# Side-chain swaps in a minibinder against a rhodanese domain protein

The starting design was a 64-residue minibinder that set its second and third helices against a largely helical surface of a rhodanese domain-containing protein from Calyptratae.

Target sequence: MFPFRLSFPFWILLLIVASWAFAQDTLLEDKNLATYEEVKDIPNHPEKYLIDVRSRELVEKDGVIPGSIIIPFMELEKALMMNDKEFNMKYGREKPPRDAVVIFSCLGGQYAQMGSDLARKHGWEKAKPYLGSWLEWSKREGLD

Starting binder: SLEELIRYLRRLIREARGHPERTRNQLEDLLAVAEHMKEHGDDSPVLRELIAERAHAVERYMNQ

Predicted complex (target, then binder):
Amino acid sequence: MFPFRLSFPFWILLLIVASWAFAQDTLLEDKNLATYEEVKDIPNHPEKYLIDVRSRELVEKDGVIPGSIIIPFMELEKALMMNDKEFNMKYGREKPPRDAVVIFSCLGGQYAQMGSDLARKHGWEKAKPYLGSWLEWSKREGLD
Amino acid sequence: SLEELIRYLRRLIREARGHPERTRNQLEDLLAVAEHMKEHGDDSPVLRELIAERAHAVERYMNQ
């Protein structure tokens, strides 16, 4: 078992194991984690938001997931605290409303989880991570 | 408190030498965020709390 899955998925895995199919089904719903399929469908869902917290250098080098707003993790809290006008001026995109589904991606999932947790602490209760992030996306899309 | 958090993270990183590289990398990512806040004067209570929570979880894992 990869240590990455043990650090974050550990509590998710415990929910699956400690609770019968009910808890496992809940963890696999769109509400808790974003899947590759949900992320791929983002361009068809203007009510959902995808935030990529990789550095601009990595984004320029490797590419983007379509629909992504690029907000490097070190800027994320400030971005969440901007008013709508400031956010639009800086990122060229609409700031996600507090009731929106906001999906966070990064390179390998570590900062995506932190980004989701940070957004939830700031009132985005539907924030969730795409843990596969760029590494899964690039493989599934044939970009590696 | 930010200084205390940074010292705590550096201690955990030293203790992580006997653990998988992934464990140390997680702690180094947390330290990078904390050091960035210090360098830019952007001390955030919310982000400090988040960092501390995750650092404590890693410490508990290392002490099993």

On binder helix 2, D29 lay against target Y111 and made a backbone hydrogen bond with it, while L30, V33 and H36 together covered target F73, M74, Y111 and M114. On helix 3, V46, L47 and L50 met the target around L118 and K121. Binder D42, E53 and R54 formed salt bridges to target K78, K121 and D117, respectively, and binder S44 hydrogen-bonded to target E77.

All structures and binding effects here were computed, not measured, and reflect a structure prediction model's assessment of the interface. Each design was built from and compared with the baseline, the best design up to that point. Swaps always refer to binder residues.

## Design 1

R22K, L30V and L50H gave a large predicted loss, and the binder could not be placed reliably. Binder L30 had covered target M114, and L50 had rested on target D117, L118 and K121. Shortening one leucine and making the other polar may have weakened this nonpolar contact.

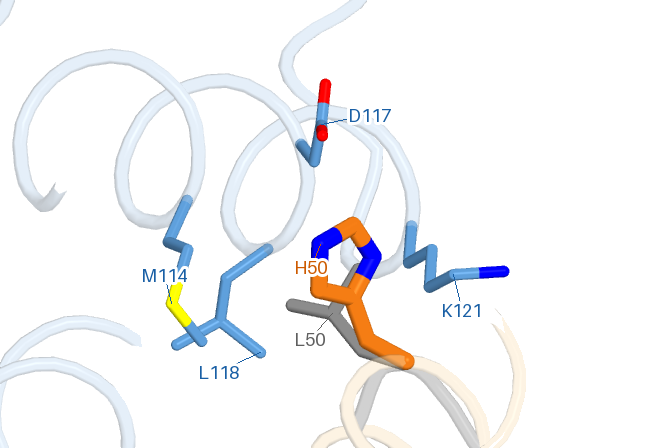
L50H overlaid on the earlier pose, with the old side chain gray, the new one orange, and target M114, D117, L118 and K121 blue. Each close-up shows one of several predicted models, with close polar atoms joined by dashes; some don't hold up in repeat predictions, and the text doesn't count them.

## Design 2

With R22H, A32G and V33I, computed binding was about unchanged, so the baseline stayed. Isoleucine kept valine's contacts with target F73, M74 and Y111, suggesting room for another methyl group. Binder L50 reached target M114, while D29 lost its backbone hydrogen bond to target Y111.

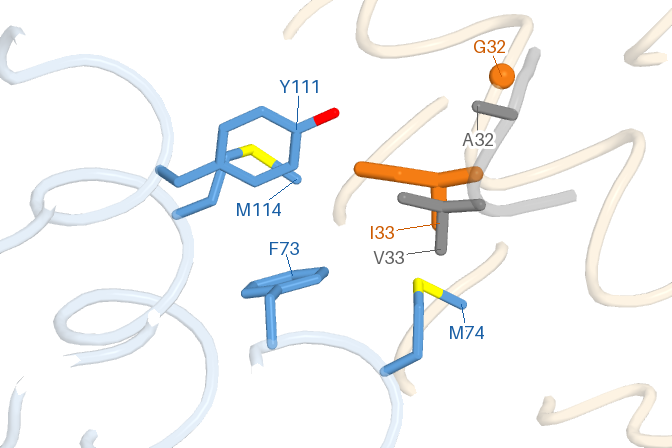
V33I and A32G beside target F73, M74, Y111 and M114.

## Design 3

R22Y, D29N and L30T roughly matched the baseline in silico and were not kept. Binder Y22 and N29 added hydrogen bonds to target Q110, but T30 only grazed target M114. The polar additions may have offset the reduced hydrophobic contact.

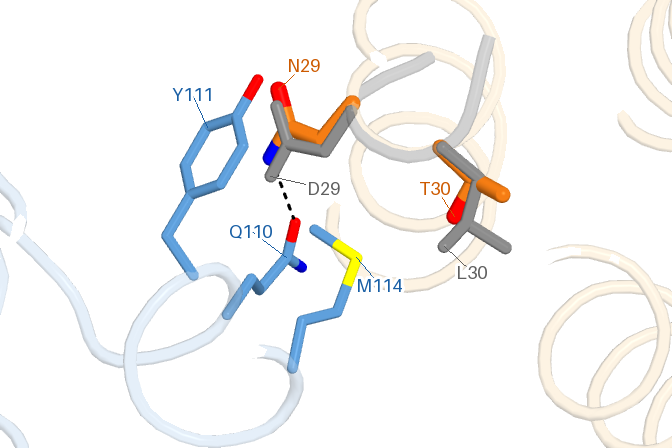
D29N and L30T near target Q110, Y111 and M114, with the old binder overlaid on the new pose.

## Design 4

D29M, L50V and R54I were predicted to weaken binding greatly, and no dependable binding mode emerged. Isoleucine could not reproduce the salt bridge from binder R54 to target D117, and valine had less reach than leucine toward target L118. Either could have contributed, as could replacing the aspartate beside target Y111.

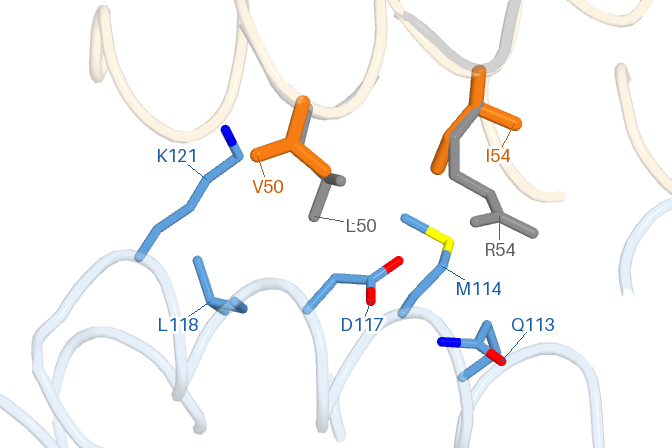
L50V and R54I overlaid on the earlier pose, near target M114, D117, L118 and K121.

## Design 5

Q26F, H36Y and V46R made a far poorer predicted binder, whose position on the target was uncertain. Binder V46 had sat against target K121 and H122, so arginine there might have brought crowding and charge repulsion. The aromatic swaps could not be judged separately.

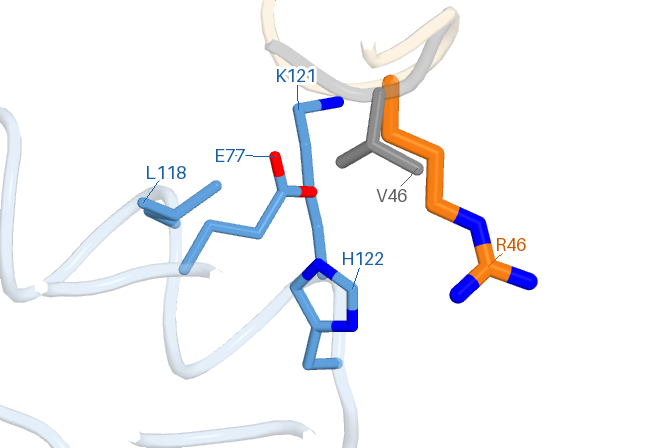
V46R overlaid on the earlier pose, near target E77, L118, K121 and H122.

## Design 6

N25H, H40N and V46I left predicted binding essentially level, and the baseline stood. Binder positions 25 and 40 had no consistent target partner before or after. I46 met target K121 and H122 as valine had, in keeping with their similar branched, nonpolar shapes.

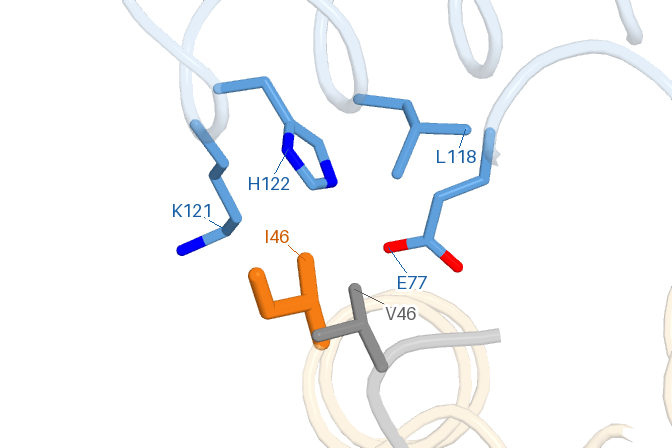
V46I beside target E77, L118, K121 and H122.

## Design 7

After Q26A, L30N and E49Q, computed binding went down sharply. Binder A26 gained a backbone hydrogen bond to target Q110, but N30 only brushed target Q110 and M114. Asparagine probably suited the methionine surface poorly. The threonine tolerated in design 3 had also loosened this contact, but retained a methyl group.

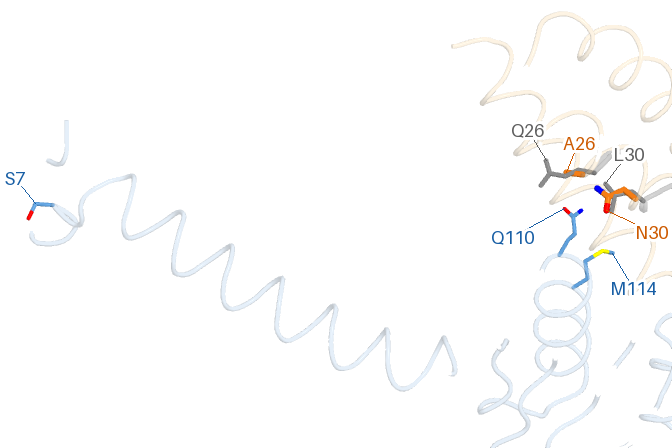
Q26A and L30N with target S7, Q110 and M114.

## Design 8

The design carrying D29G, H36Y and V46S underperformed badly in silico and had no trustworthy placement. Glycine may have loosened helix 2 while removing a side chain from beside target Y111. Serine offered little nonpolar surface for target K121 and H122.

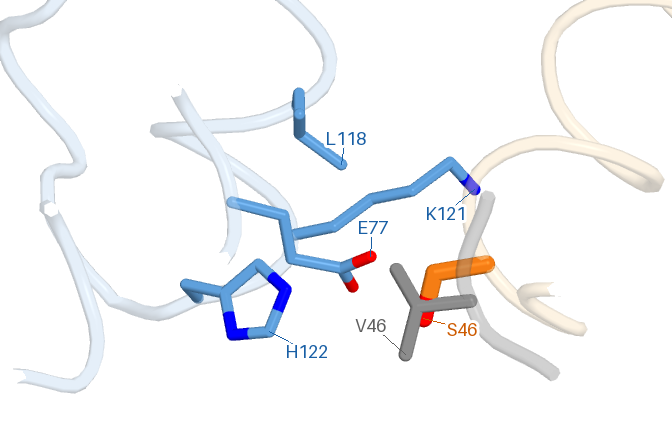
V46S with target E77, L118, K121 and H122.

## Design 9

Q26M, D29T and H36Y produced a predicted gain and became the baseline. Where glutamine had lacked a stable partner, binder M26 lay against target Q110 and Q113. T29 contacted target Q110 and Y111 without the former backbone hydrogen bond, and Y36 stayed on target M74.

The binder shifted, bringing its N25, V33 and R54 against target Q110, M114 and Q113, respectively, and breaking the D42 salt bridge to target K78. Broader packing plausibly outweighed that loss. H36Y, also present in designs 5 and 8, was evidently acceptable in this combination.

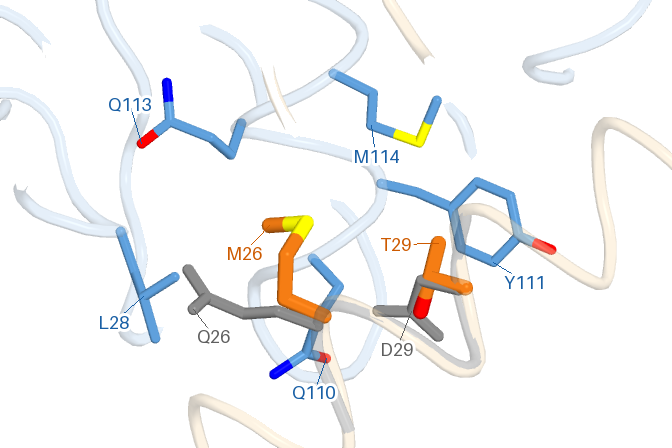
D29T and Q26M near target Q110, Y111 and Q113, with the old binder overlaid on the new pose.

## Design 10

T23V, T29D and V46S brought a large predicted loss. Binder D29 recovered its backbone hydrogen bond to target Y111, but S46 only skimmed target K121 and H122. The pose moved, separating binder N25 from target Q110 and binder V33 from target M114. Hydrogen bonding apparently could not replace the lost packing.

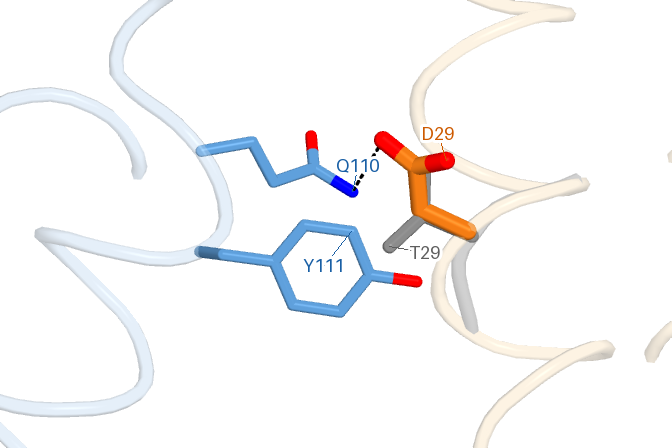
T29D near target Q110 and Y111, with the old binder overlaid on the new pose.

## Design 11

N25S, V46I and R48A were predicted to weaken binding. Binder S25 traded packing against target Q110 for a hydrogen bond, and I46 kept valine's partners. Position 48 had no lasting target contact, yet neighbouring L47 came away from target F73, which may have contributed.

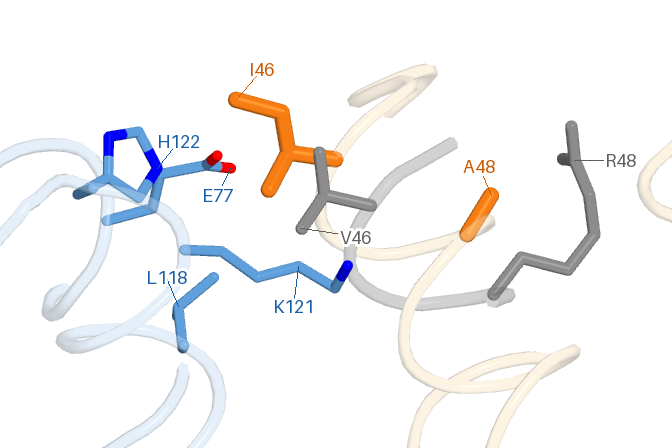
V46I and R48A with target E77, L118, K121 and H122.

## Design 12

Combining N25S and V46I with K38L sent computed binding far down. The contact changes of design 11 recurred, and binder M26 and R54 also lost their packing against target Q110 and Q113, respectively. Position 38 had no regular target partner, so any effect of K38L was probably indirect.

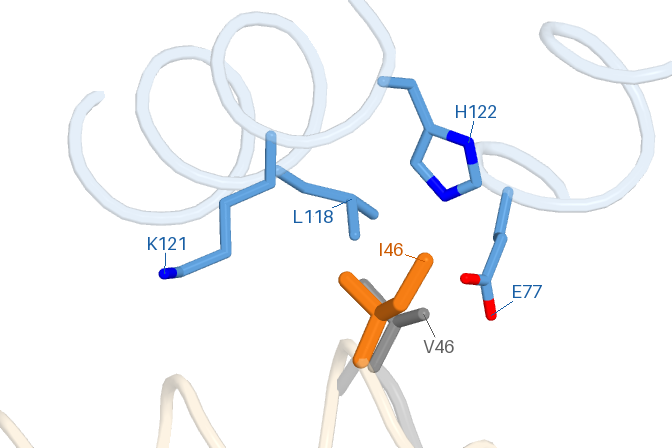
V46I among target E77, L118, K121 and H122.

## Design 13

T29N, L50R and R60A yielded a much poorer predicted binder with no reliable pose. Leucine had rested on target D117 and L118, and arginine would put a bulky charge by that partly nonpolar surface. Because N29 had been tolerated in design 3, L50R seemed a likelier cause, although it was not isolated.

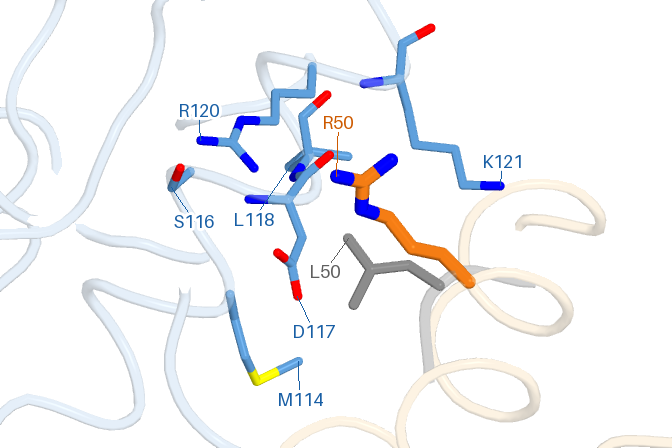
L50R overlaid on the earlier pose, near target M114, D117, L118 and K121.

## Design 14

V33P, E49L and R54Q led to a steep predicted loss, leaving the binder's placement unresolved. Proline probably distorted helix 2 where valine had met target F73, Y111 and M114. The other swaps removed charges that, in this baseline, paired binder E49 with target K121 and binder R54 with target D117.

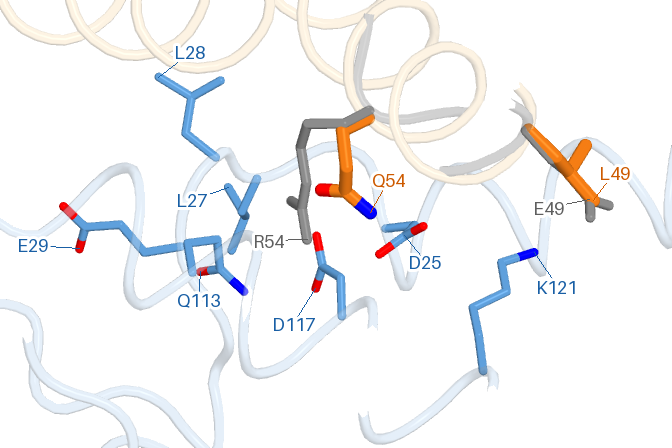
R54Q and E49L overlaid on the earlier pose, near target L27, L28, Q113, D117 and K121.

## Design 15

With A32E, R54K and V58A, the design outperformed the baseline in silico and replaced it. Binder E32 hydrogen-bonded to target Y111, which alanine had scarcely reached. K54 preserved the salt bridge to target D117 but gave up arginine's contact with target Q113 and its hydrogen bonds to the target backbone at L27 and L28. A58 lost only a glancing contact with target L28. The new hydrogen bond may have helped, but no swap was tested alone.

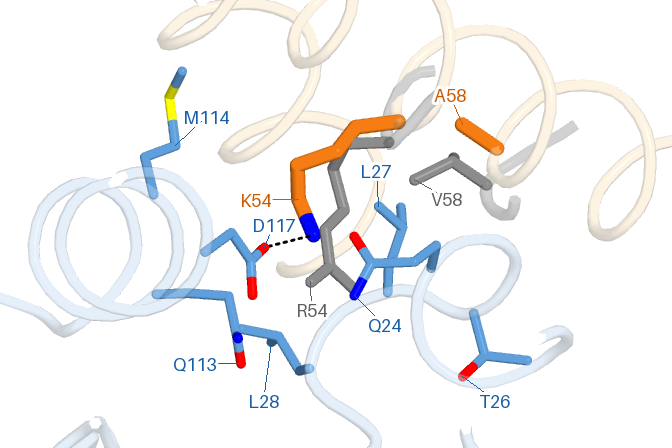
R54K and V58A near target L27, L28, Q113 and D117.

## Design 16

Y36M, L50M and R60E were predicted to weaken binding substantially. Binder M36 still met target M74, and M50 added target M114 to leucine's contacts. However, binder M26 left target Q110 and Q113, and binder V33 left target M74, suggesting that the cost lay in the fit of helix 2.

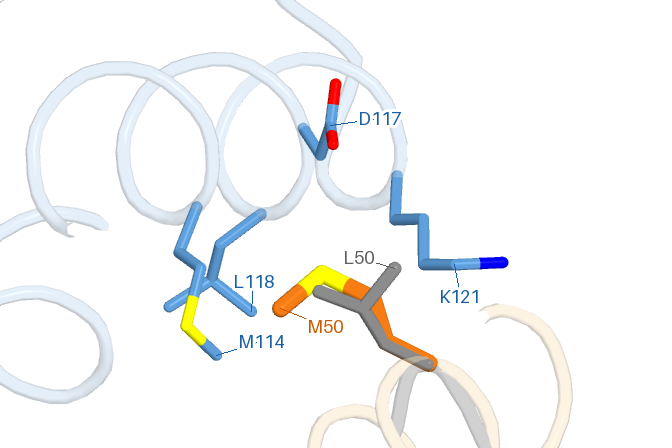
L50M near target M114, D117, L118 and K121, with the old binder overlaid on the new pose.

## Design 17

V33D, S44R and A57V drove computed binding steeply down, and no credible pose was found. Aspartate would place a charge among target F73, M74, Y111 and M114, where shedding water is likely costly. S44R also replaced the serine that had hydrogen-bonded to target E77.

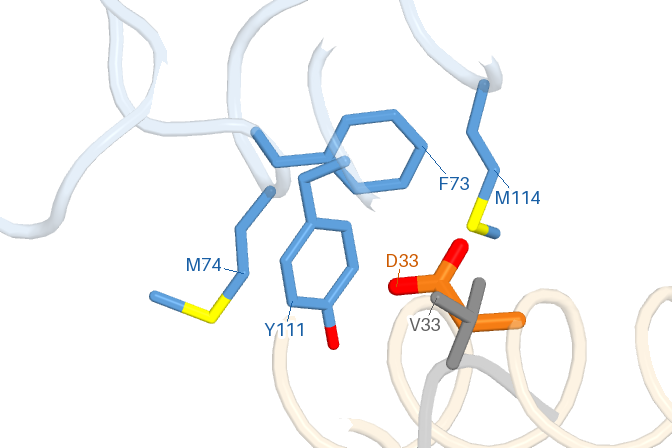
V33D with target F73, M74, Y111 and M114.

## Design 18

The combination of N25Y, L30Y and L47I underperformed in silico. Binder Y30 stayed on target M114, but Y25 hardly reached target Q110, and position 47 moved from target F73 to E77 and L118. In the shifted pose, binder I51 met target M114 while E49 lost its salt bridge to target K121. The bulkier tyrosines may have forced a less favorable seating.

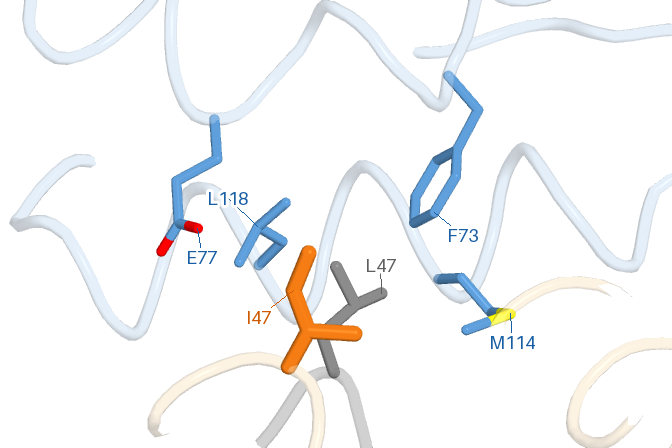
L47I with target F73, E77, M114 and L118.

## The final design

Design 15 was the best overall and a far better predicted binder than the start. It carried Q26M, D29T, A32E, H36Y, R54K and V58A.

Final binder: SLEELIRYLRRLIREARGHPERTRNMLETLLEVAEYMKEHGDDSPVLRELIAEKAHAAERYMNQ

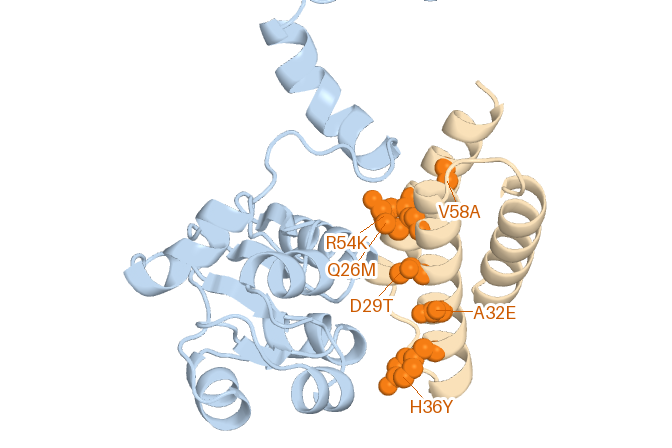
The final complex, with the target pale blue, the binder pale orange and side chains that differ from the start as orange spheres.

## What this target wants from a binder

The predictions favored a nonpolar centre: binder V33 against target F73, M74, Y111 and M114, L30 on target M114, V46 by target K121 and H122, L47 on target F73, and L50 over target L118. Along helix 2, they favored M26 and T29 packing around target Q110, Y36 on target M74, and a hydrogen-bonding E32 at target Y111.

The preferred rim was polar and complementary, with binder N25 against target Q110, S44 bonded to target E77, acidic E49 and E53 facing target K121, and a positive residue at binder position 54 facing target D117.

Because swaps came in groups, the cautions remain inferences. The predictions argued against aspartate or proline at binder position 33, serine or arginine at 46, asparagine at 30, replacing leucine at 50, and removing the charge at 54. An added hydrogen bond did not improve predicted binding when packing across the centre was lost with it.